The target was a predicted PIN-domain nuclease from Bacteroidota, possibly a component of a toxin-antitoxin system. The site lay toward its C-terminal end, where a helix ran alongside an exposed strand.

Target sequence: MILADENIHTHIVQFLRENGFEVVSITELNKGIKDEEVIQWALKNDYFLLTEDKDFGEWVFAHHVKDLSVLFLRYAFYEYEEIAEALVILLKSTQLKKPVFATLTPKKIRVRQL

Starting minibinder, 77 residues: FREIEKMLKEYASFKSEEIREKLASFSIEELETLIKQLEAYFRYQLEQDSEVDIPEIGRVLREARQALRRKKAKEAQ

Backbone model:
Amino acid sequence: MILADENIHTHIVQFLRENGFEVVSITELNKGIKDEEVIQWALKNDYFLLTEDKDFGEWVFAHHVKDLSVLFLRYAFYEYEEIAEALVILLKSTQLKKPVFATLTPKKIRVRQL
Amino acid sequence: FREIEKMLKEYASFKSEEIREKLASFSIEELETLIKQLEAYFRYQLEQDSEVDIPEIGRVLREARQALRRKKAKEAQ
């Protein structure tokens, strides 16, 4: 369901799981995976890629990887609890149709259908 | 969505505990209806190609879902 990119805060992964979402964490499984491999893993399994890295926006929009669904988080480190809540609110409140590029901050959510 | 917008504006000044107290008097049916309305309002805002303000909607949704969960647990006893 959700593929958590390297360096996603442990609280966020844990909070998603507590709220019934299945999360595969790259940090827990294997470190040092390149962006291209992360993309292939998400595409093969039809996962949402959860990331804080803006480079995945470039992959989707500039390199036309339009089948990749991304949950892009933008927050300050001390806002990890707020961004986790925002993420759960989005996932519980609407049925996101893949492929989608969602940008989340503690205050705002923007969803772009691809 | 006028009713939902009015509620959200009223609750914007409330702390989570105050929202919880307000929702504690709601029946299971009222809570289920409120949750569906809030979810529909959230989807509506996304469709308007606008950013959705999370603190306002999210606090009420969280408390409503928790209140519903608590009431259903009591009913099962």
């Amino acid at each position: 369901m959700i593929l958590a990119d390297e360096n996603i805060h442990t609280h966020i992964v844990q909070f998603l799981r507590e709220n019934g979402f299945e999360v595969v964490s790259i940090t827990e499984l294997n470190k040092g995976i390149k962006d291209e491999e992360v993309i292939q893993w998400a595409l093969k399994n039809d996962y949402f890629l959860l990331t804080e890295d803006k480079d995945f926006g470039e992959w989707v929009f500039a390199h036309h990887v339009k089948d990749l669904s991304v949950l892009f988080l933008r927050y300050a480190f001390y806002e990890y609890e707020e961004i986790a809540e925002a993420l759960v609110i989005l996932l519980k409140s609407t049925q996101l149709k893949k492929p989608v590029f969602a940008t989340l901050t503690p205050k705002k959510i923007r969803v772009r259908q691809l | 969505f006028r009713e939902i917008e009015k509620m959200l504006k009223e609750y914007a000044s409330f702390k989570s505990e105050e929202i919880r107290e307000k929702l504690a008097s709601f029946s299971i049916e009222e809570l289920e209806t409120l949750i569906k309305q809030l979810e529909a309002y959230f989807r509506y805002q996304l469709e308007q190609d606008s950013e959705v303000d999370i603190p306002e909607i999210g606090r009420v949704l969280r408390e409503a879902r928790q209140a519903l969960r608590r009431k259903k647990a009591k009913e099962a006893q």

All structures and binding effects described here were computed, not measured. In the starting model, the binder's third helix lay against target Ser93 and Thr94, its short strand paired with the target backbone at Ile109, and its fourth helix reached target Glu85 and Lys92. Each mutant was built on and compared with the reference, meaning the best design so far.

The first mutant changed binder glutamate 39 to aspartate and leucine 61 to phenylalanine. Under these mutations, predicted affinity moved downward. Glu39 had rested on target Ser93, while Leu61 had only grazed target Ile89 and Ser93. The mutant could not be placed reliably, and neither mutation could be blamed individually.

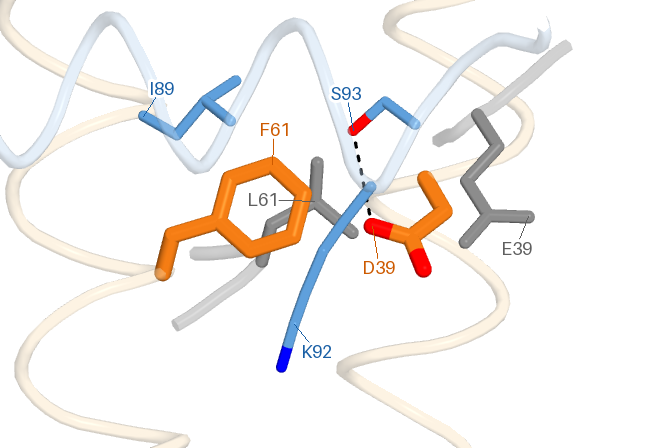
Glutamate 39 to aspartate and leucine 61 to phenylalanine, with old side chains in gray, new ones in orange, and target Ile89, Lys92 and Ser93 in blue. Each close-up shows one of several predicted models, with close polar atoms joined by dashes; the text counts only contacts that most of the models share.

I would call glutamate 51 to asparagine a loser for predicted binding. On the binder's strand, Glu51 had lain against target Lys108 and Arg110, forming a salt bridge with the latter. Asparagine may have been too short to lie along these long side chains, although no dependable model of the complex emerged to confirm it.

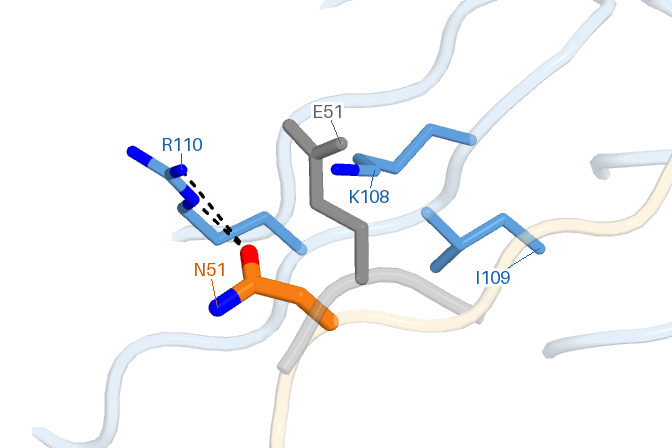
Glutamate 51 to asparagine, beside target Lys108, Ile109 and Arg110.

The mutant carrying arginine 43 to phenylalanine was classed as affinity-lowering in the prediction. From the third helix, Arg43 had touched target Thr94 and hydrogen-bonded to the backbone of target Ser93. A rigid ring may have fitted poorly there, but the mutant's placement was uncertain. The starting design remained the reference.

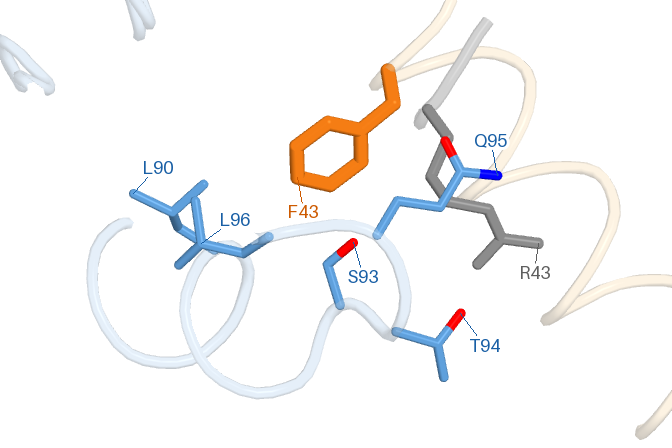
Arginine 43 to phenylalanine, near target Leu90, Ser93 and Thr94.

Changing phenylalanine 42 to valine greatly enhanced predicted affinity. The ring, also on the third helix, had contacted target Leu90, Ser93, Thr94 and Ile109, whereas valine sat on Ile89 and Ser93. Binder Val52 now packed against target Ile109, and binder Leu61 against target Ile89. The smaller side chain probably let its neighbors settle onto the surface. This mutant became the reference.

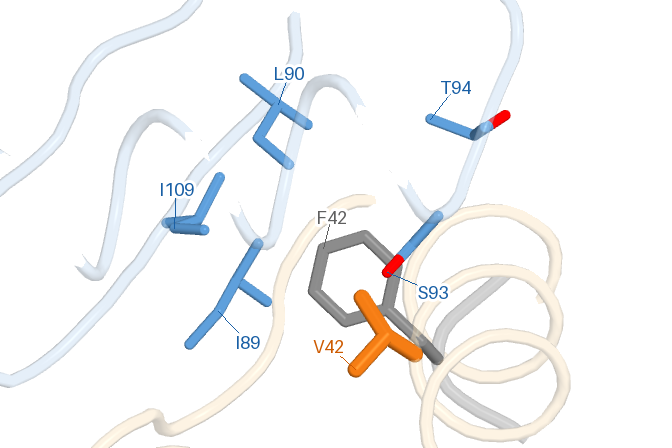
Phenylalanine 42 to valine, among target Ile89, Leu90, Ser93, Thr94 and Ile109.

With isoleucine 54 changed to valine, computed affinity hardly moved. This binder loop residue kept its backbone hydrogen bond to target Lys107 and its packing along the target strand, while trading target Ile89 for Ala86. The exchange appeared about even, and the reference kept Ile54.

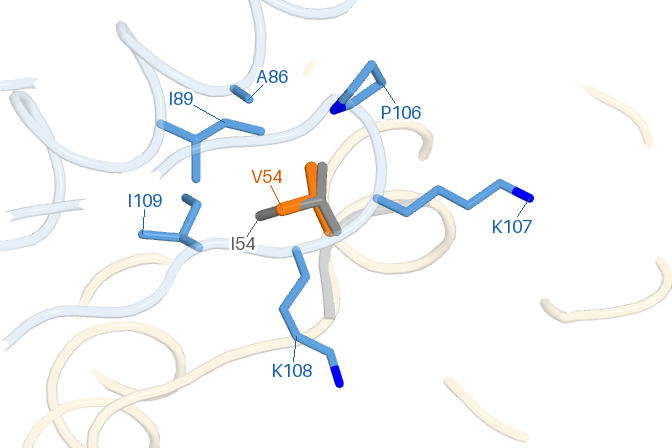
Isoleucine 54 to valine, with target Ala86, Ile89 and Lys107 to Ile109.

Glutamate 39 to tyrosine was a winner for predicted binding. Tyrosine kept the contacts with target Lys92 and Ser93, added Ile89, and hydrogen-bonded to Ser93 through its own backbone. Elsewhere, binder Arg65 gained a hydrogen bond to target Asn19, and binder Arg43 lost its bond to target Ser93. Better cover for the hydrophobic Ile89 was a plausible source of the gain, and Tyr39 was carried forward.

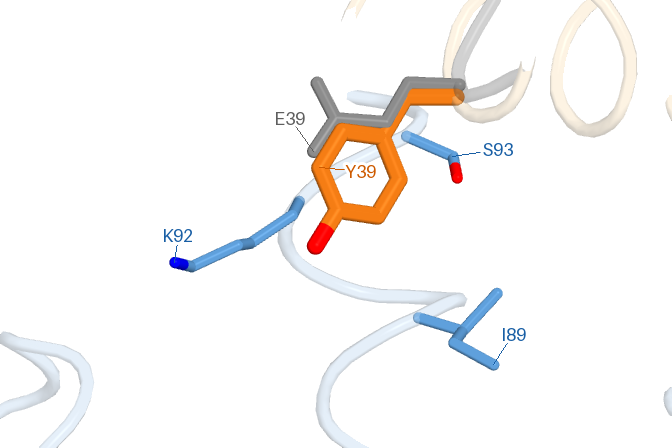
Glutamate 39 to tyrosine, beside target Ile89, Lys92 and Ser93.

A mutant combining arginine 43 to leucine, glutamate 51 to leucine and glycine 58 to lysine was predicted to be affinity-enhancing. Leu43 only brushed the target, and Leu51 gave up salt bridges to target Lys108 and Arg110 but lay against both. On the fourth helix, Gly58 had scarcely reached target Ile89. Lysine there packed against target Glu85 and Ile89, formed a salt bridge with Glu82 and hydrogen-bonded to the backbone of Pro106. These contacts suggested a reason for the gain, although no mutation was isolated. All three entered the reference.

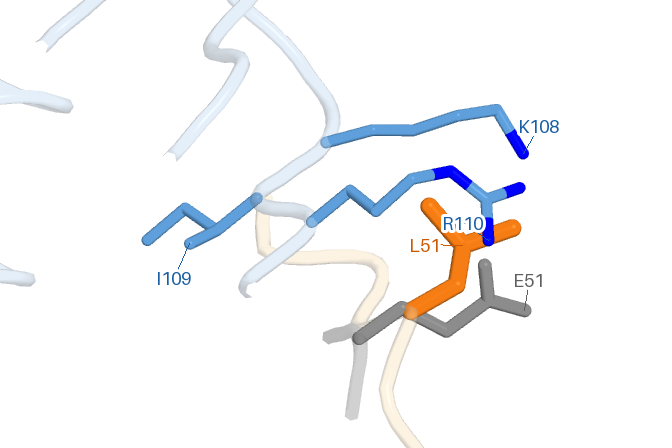
Glutamate 51 to leucine, beside target Lys108, Ile109 and Arg110.

The valine 42 to alanine substitution sharply reduced predicted affinity. Valine had rested on target Ile89 and Ser93, and without it no credible bound arrangement was found. Position 42 thus seemed to need an intermediate size, with phenylalanine too bulky and alanine too small. Val42 stayed.

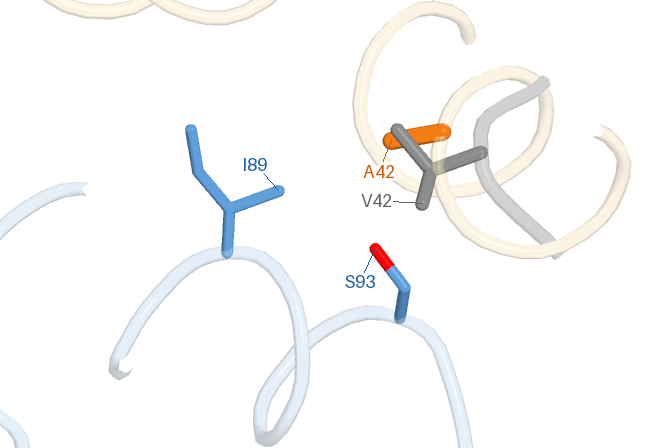
Valine 42 to alanine, laid onto the earlier design's pose, with target Ile89 and Ser93.

When isoleucine 54 to valine was tried on the current reference, modelled affinity moved downward. Valine kept the backbone bond to target Lys107 but lacked the contact that isoleucine now made with target Ala86. A mutation that had been neutral was therefore rejected, perhaps because the intervening changes had made the extra methyl group useful.

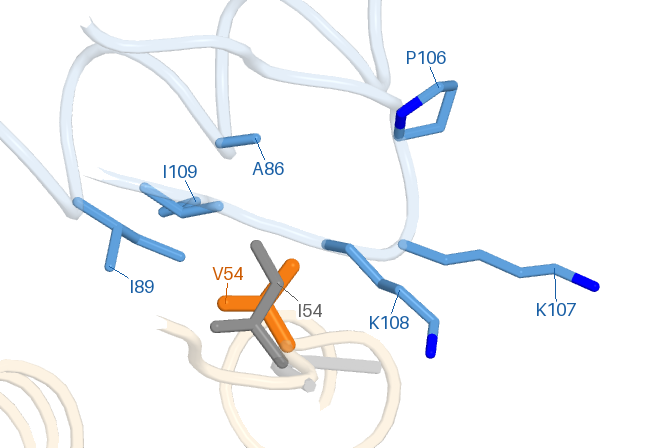
Isoleucine 54 to valine, near target Ala86, Lys107 and Ile109.

I would call the combination of valine 52 to lysine, proline 55 to tryptophan and arginine 65 to alanine a heavy loser for predicted binding. Val52 had paired with the backbone of target Ile109, Pro55 had leaned on target Lys107, and Arg65 had hydrogen-bonded to target Asn19. With these all altered and no trustworthy structure to inspect, the cause remained unresolved. None was kept.

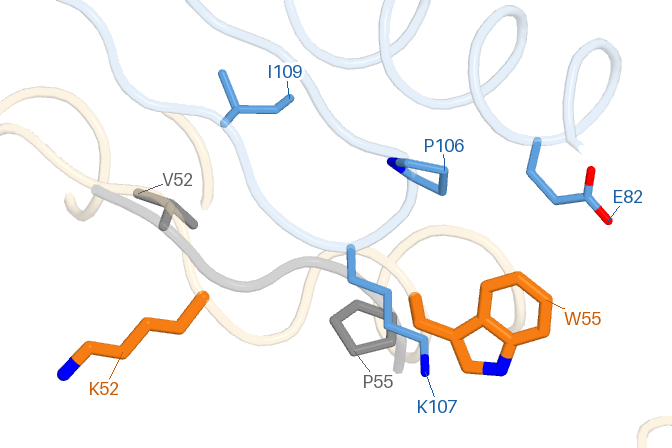
Proline 55 to tryptophan and valine 52 to lysine, with target Glu82, Pro106, Lys107 and Ile109.

The mutant pairing proline 55 to lysine with lysine 58 to arginine was computed to be affinity-enhancing. Unlike proline, Lys55 had a backbone NH to offer, and it formed a backbone hydrogen bond with target Lys107 despite their like charges. Arg58 kept the bond to target Pro106, shifted the salt bridge from target Glu82 to Glu85, and packed across both glutamates, Ile89 and Pro106. Either mutation could have outweighed the loss of a salt bridge between binder Asp53 and target Lys108. Both joined the reference.

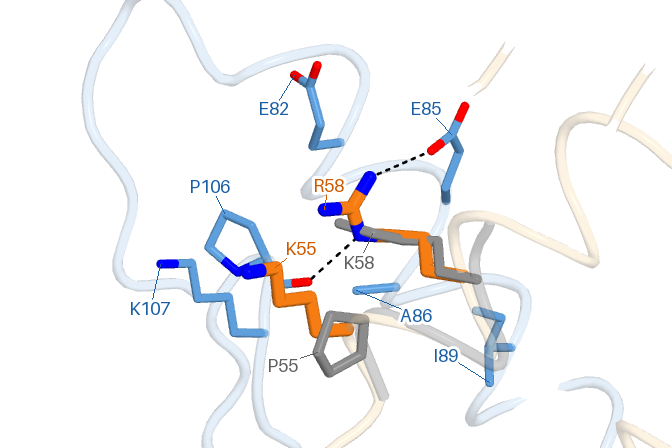
Lysine 58 to arginine and proline 55 to lysine, with target Glu82, Glu85, Ile89, Pro106 and Lys107.

The serine 50 to glycine substitution was about neutral for predicted affinity. Both residues hydrogen-bonded to target Val111 from backbone to backbone, which probably explained why this loop position could spare its side chain. Ser50 was retained.

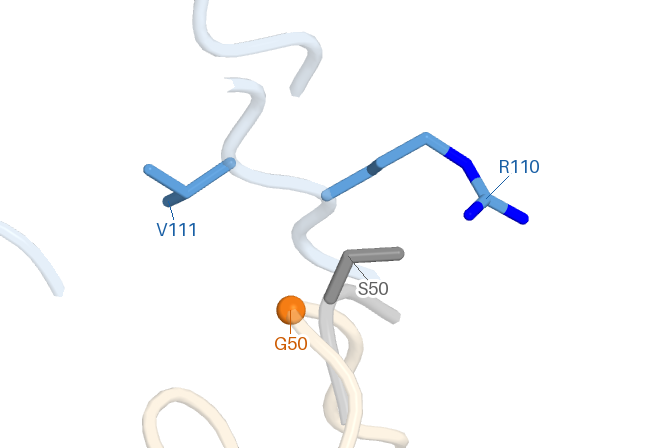
Serine 50 to glycine, beside target Arg110 and Val111.

Under arginine 58 to valine together with leucine 61 to alanine, predicted affinity fell. Val58 touched target Glu82, Glu85 and Ala86 but could supply neither arginine's salt bridge nor its hydrogen bond. Ala61 met target Glu85 instead of Ile89, and binder Arg62 lost its salt bridge to that glutamate. The lost polar contacts offered a likely explanation, and the reference stood.

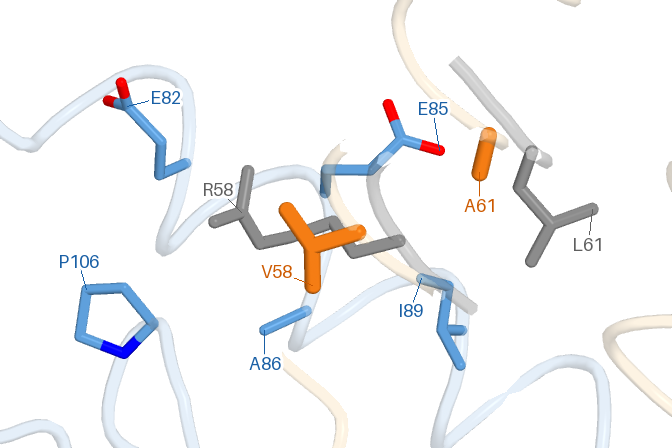
Arginine 58 to valine and leucine 61 to alanine, with target Glu82, Glu85, Ala86 and Ile89.

Arginine 58 to valine alone was a loser for predicted binding by a wide margin. Of arginine's contacts, valine kept only target Ile89. The loss exceeded that of the double mutant, suggesting that the smaller Ala61 had let the helix shift and partly accommodate valine. Arg58 stayed.

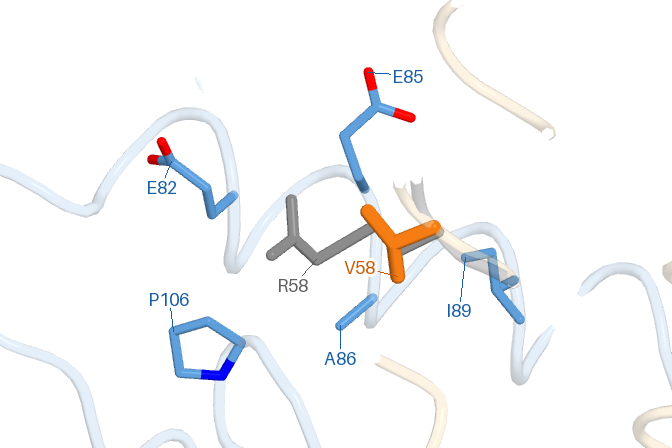
Arginine 58 to valine, near target Glu82, Glu85, Ile89 and Pro106.

The mutant with tyrosine 39 to alanine and arginine 58 to histidine was predicted to be strongly affinity-lowering. Both original residues had covered target Ile89, from different helices. Alanine lacked the ring, and histidine was shorter than arginine and probably uncharged. Their separate effects were unknown, as was the mutant's position on the target, and it was set aside.

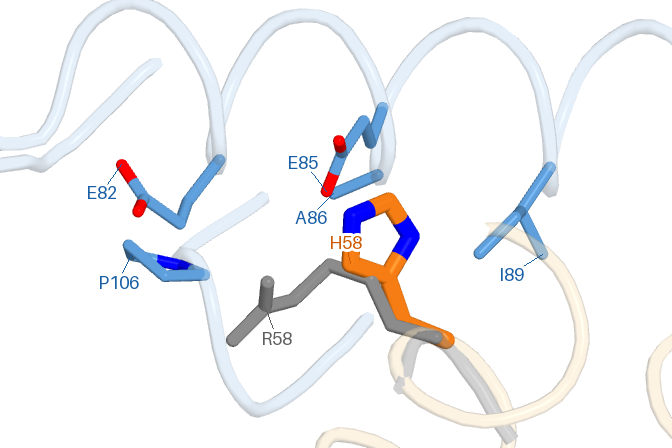
Arginine 58 to histidine, laid onto the earlier design's pose, with target Glu82, Glu85, Ile89 and Pro106.

Changing valine 52 to phenylalanine, lysine 55 to arginine and arginine 58 to lysine greatly reduced computed affinity. Phe52 preserved the pairing with target Ile109, but Arg55 lost the backbone bond to target Lys107 while remaining near its positive charge. Lys58 moved the salt bridge back to target Glu82. These modest differences did not fully explain so large a loss. The reference was unchanged.

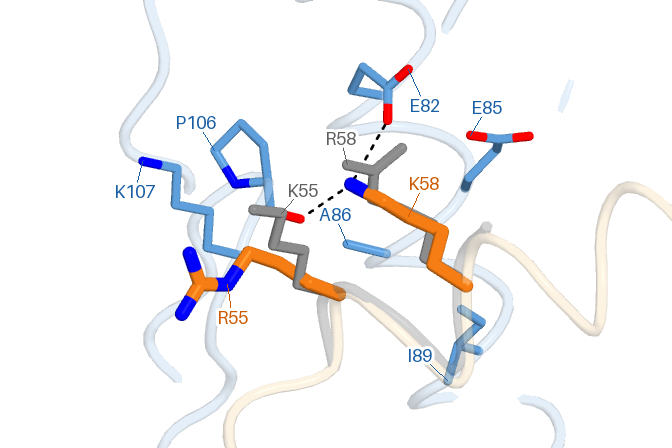
Arginine 58 to lysine and lysine 55 to arginine, with target Glu82, Glu85, Pro106 and Lys107.

Under leucine 51 to glutamate, predicted affinity stayed about level. The restored glutamate lay against target Arg110 without forming a salt bridge, and contact with target Lys108 was lost. Taken with the asparagine mutant, this suggested that packing along Arg110 mattered more than charge. Leu51 was kept.

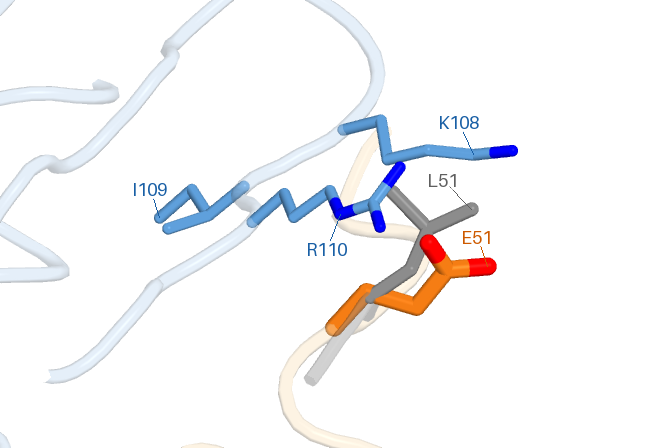
Leucine 51 to glutamate, beside target Lys108, Ile109 and Arg110.

I would call arginine 58 to leucine a severe loser for predicted binding. Leucine packed broadly, against target Glu82, Glu85, Ala86 and Ile89, but lost the salt bridge to Glu85 and the hydrogen bond to Pro106. Binder Arg65 also lost its bond to target Asn19. Hydrophobic bulk apparently could not replace a charged hydrogen-bond donor at this acidic patch.

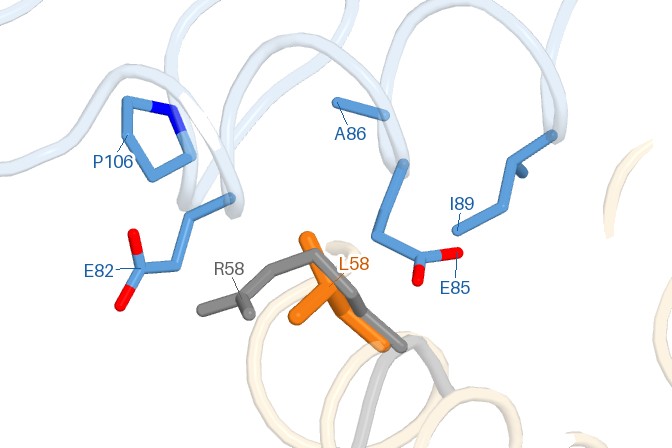
Arginine 58 to leucine, among target Glu82, Glu85, Ala86, Ile89 and Pro106.

The best design was therefore the reference carrying Tyr39, Val42, Leu43, Leu51, Lys55 and Arg58. It was predicted to bind far better than the starting design, and its interface was modelled with confidence.

Final sequence: FREIEKMLKEYASFKSEEIREKLASFSIEELETLIKQLYAYVLYQLEQDSLVDIKEIRRVLREARQALRRKKAKEAQ

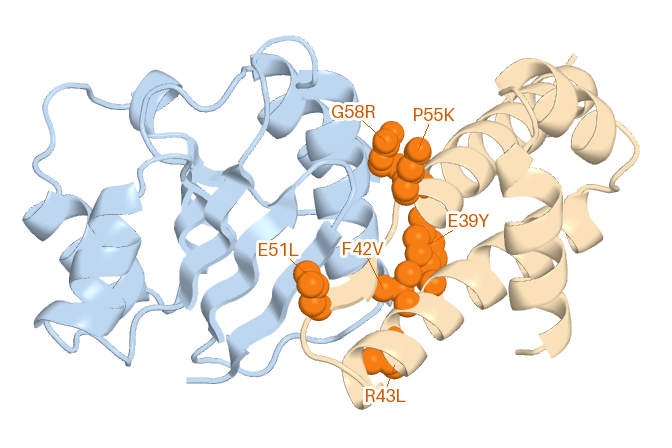
The whole final complex, with the target in pale blue, the binder in pale orange and side chains that differ from the start as orange spheres.

Overall, the predictions favored a binder that covered target Ile89, with an aromatic residue at position 39 and a medium-sized hydrophobic one at 42, alongside Leu61. They favored a long, positive hydrogen-bond donor at 58, arginine in the best design, which reached the backbone of target Pro106 and joined binder Arg62 at target Glu82 and Glu85. Along the target strand, the favored design made backbone hydrogen bonds from positions 50, 52, 54 and 55, with isoleucine preferred at 54 and either leucine or glutamate acceptable at 51. The predictions argued against phenylalanine or alanine at 42, phenylalanine at 43, asparagine at 51, and valine or leucine at 58.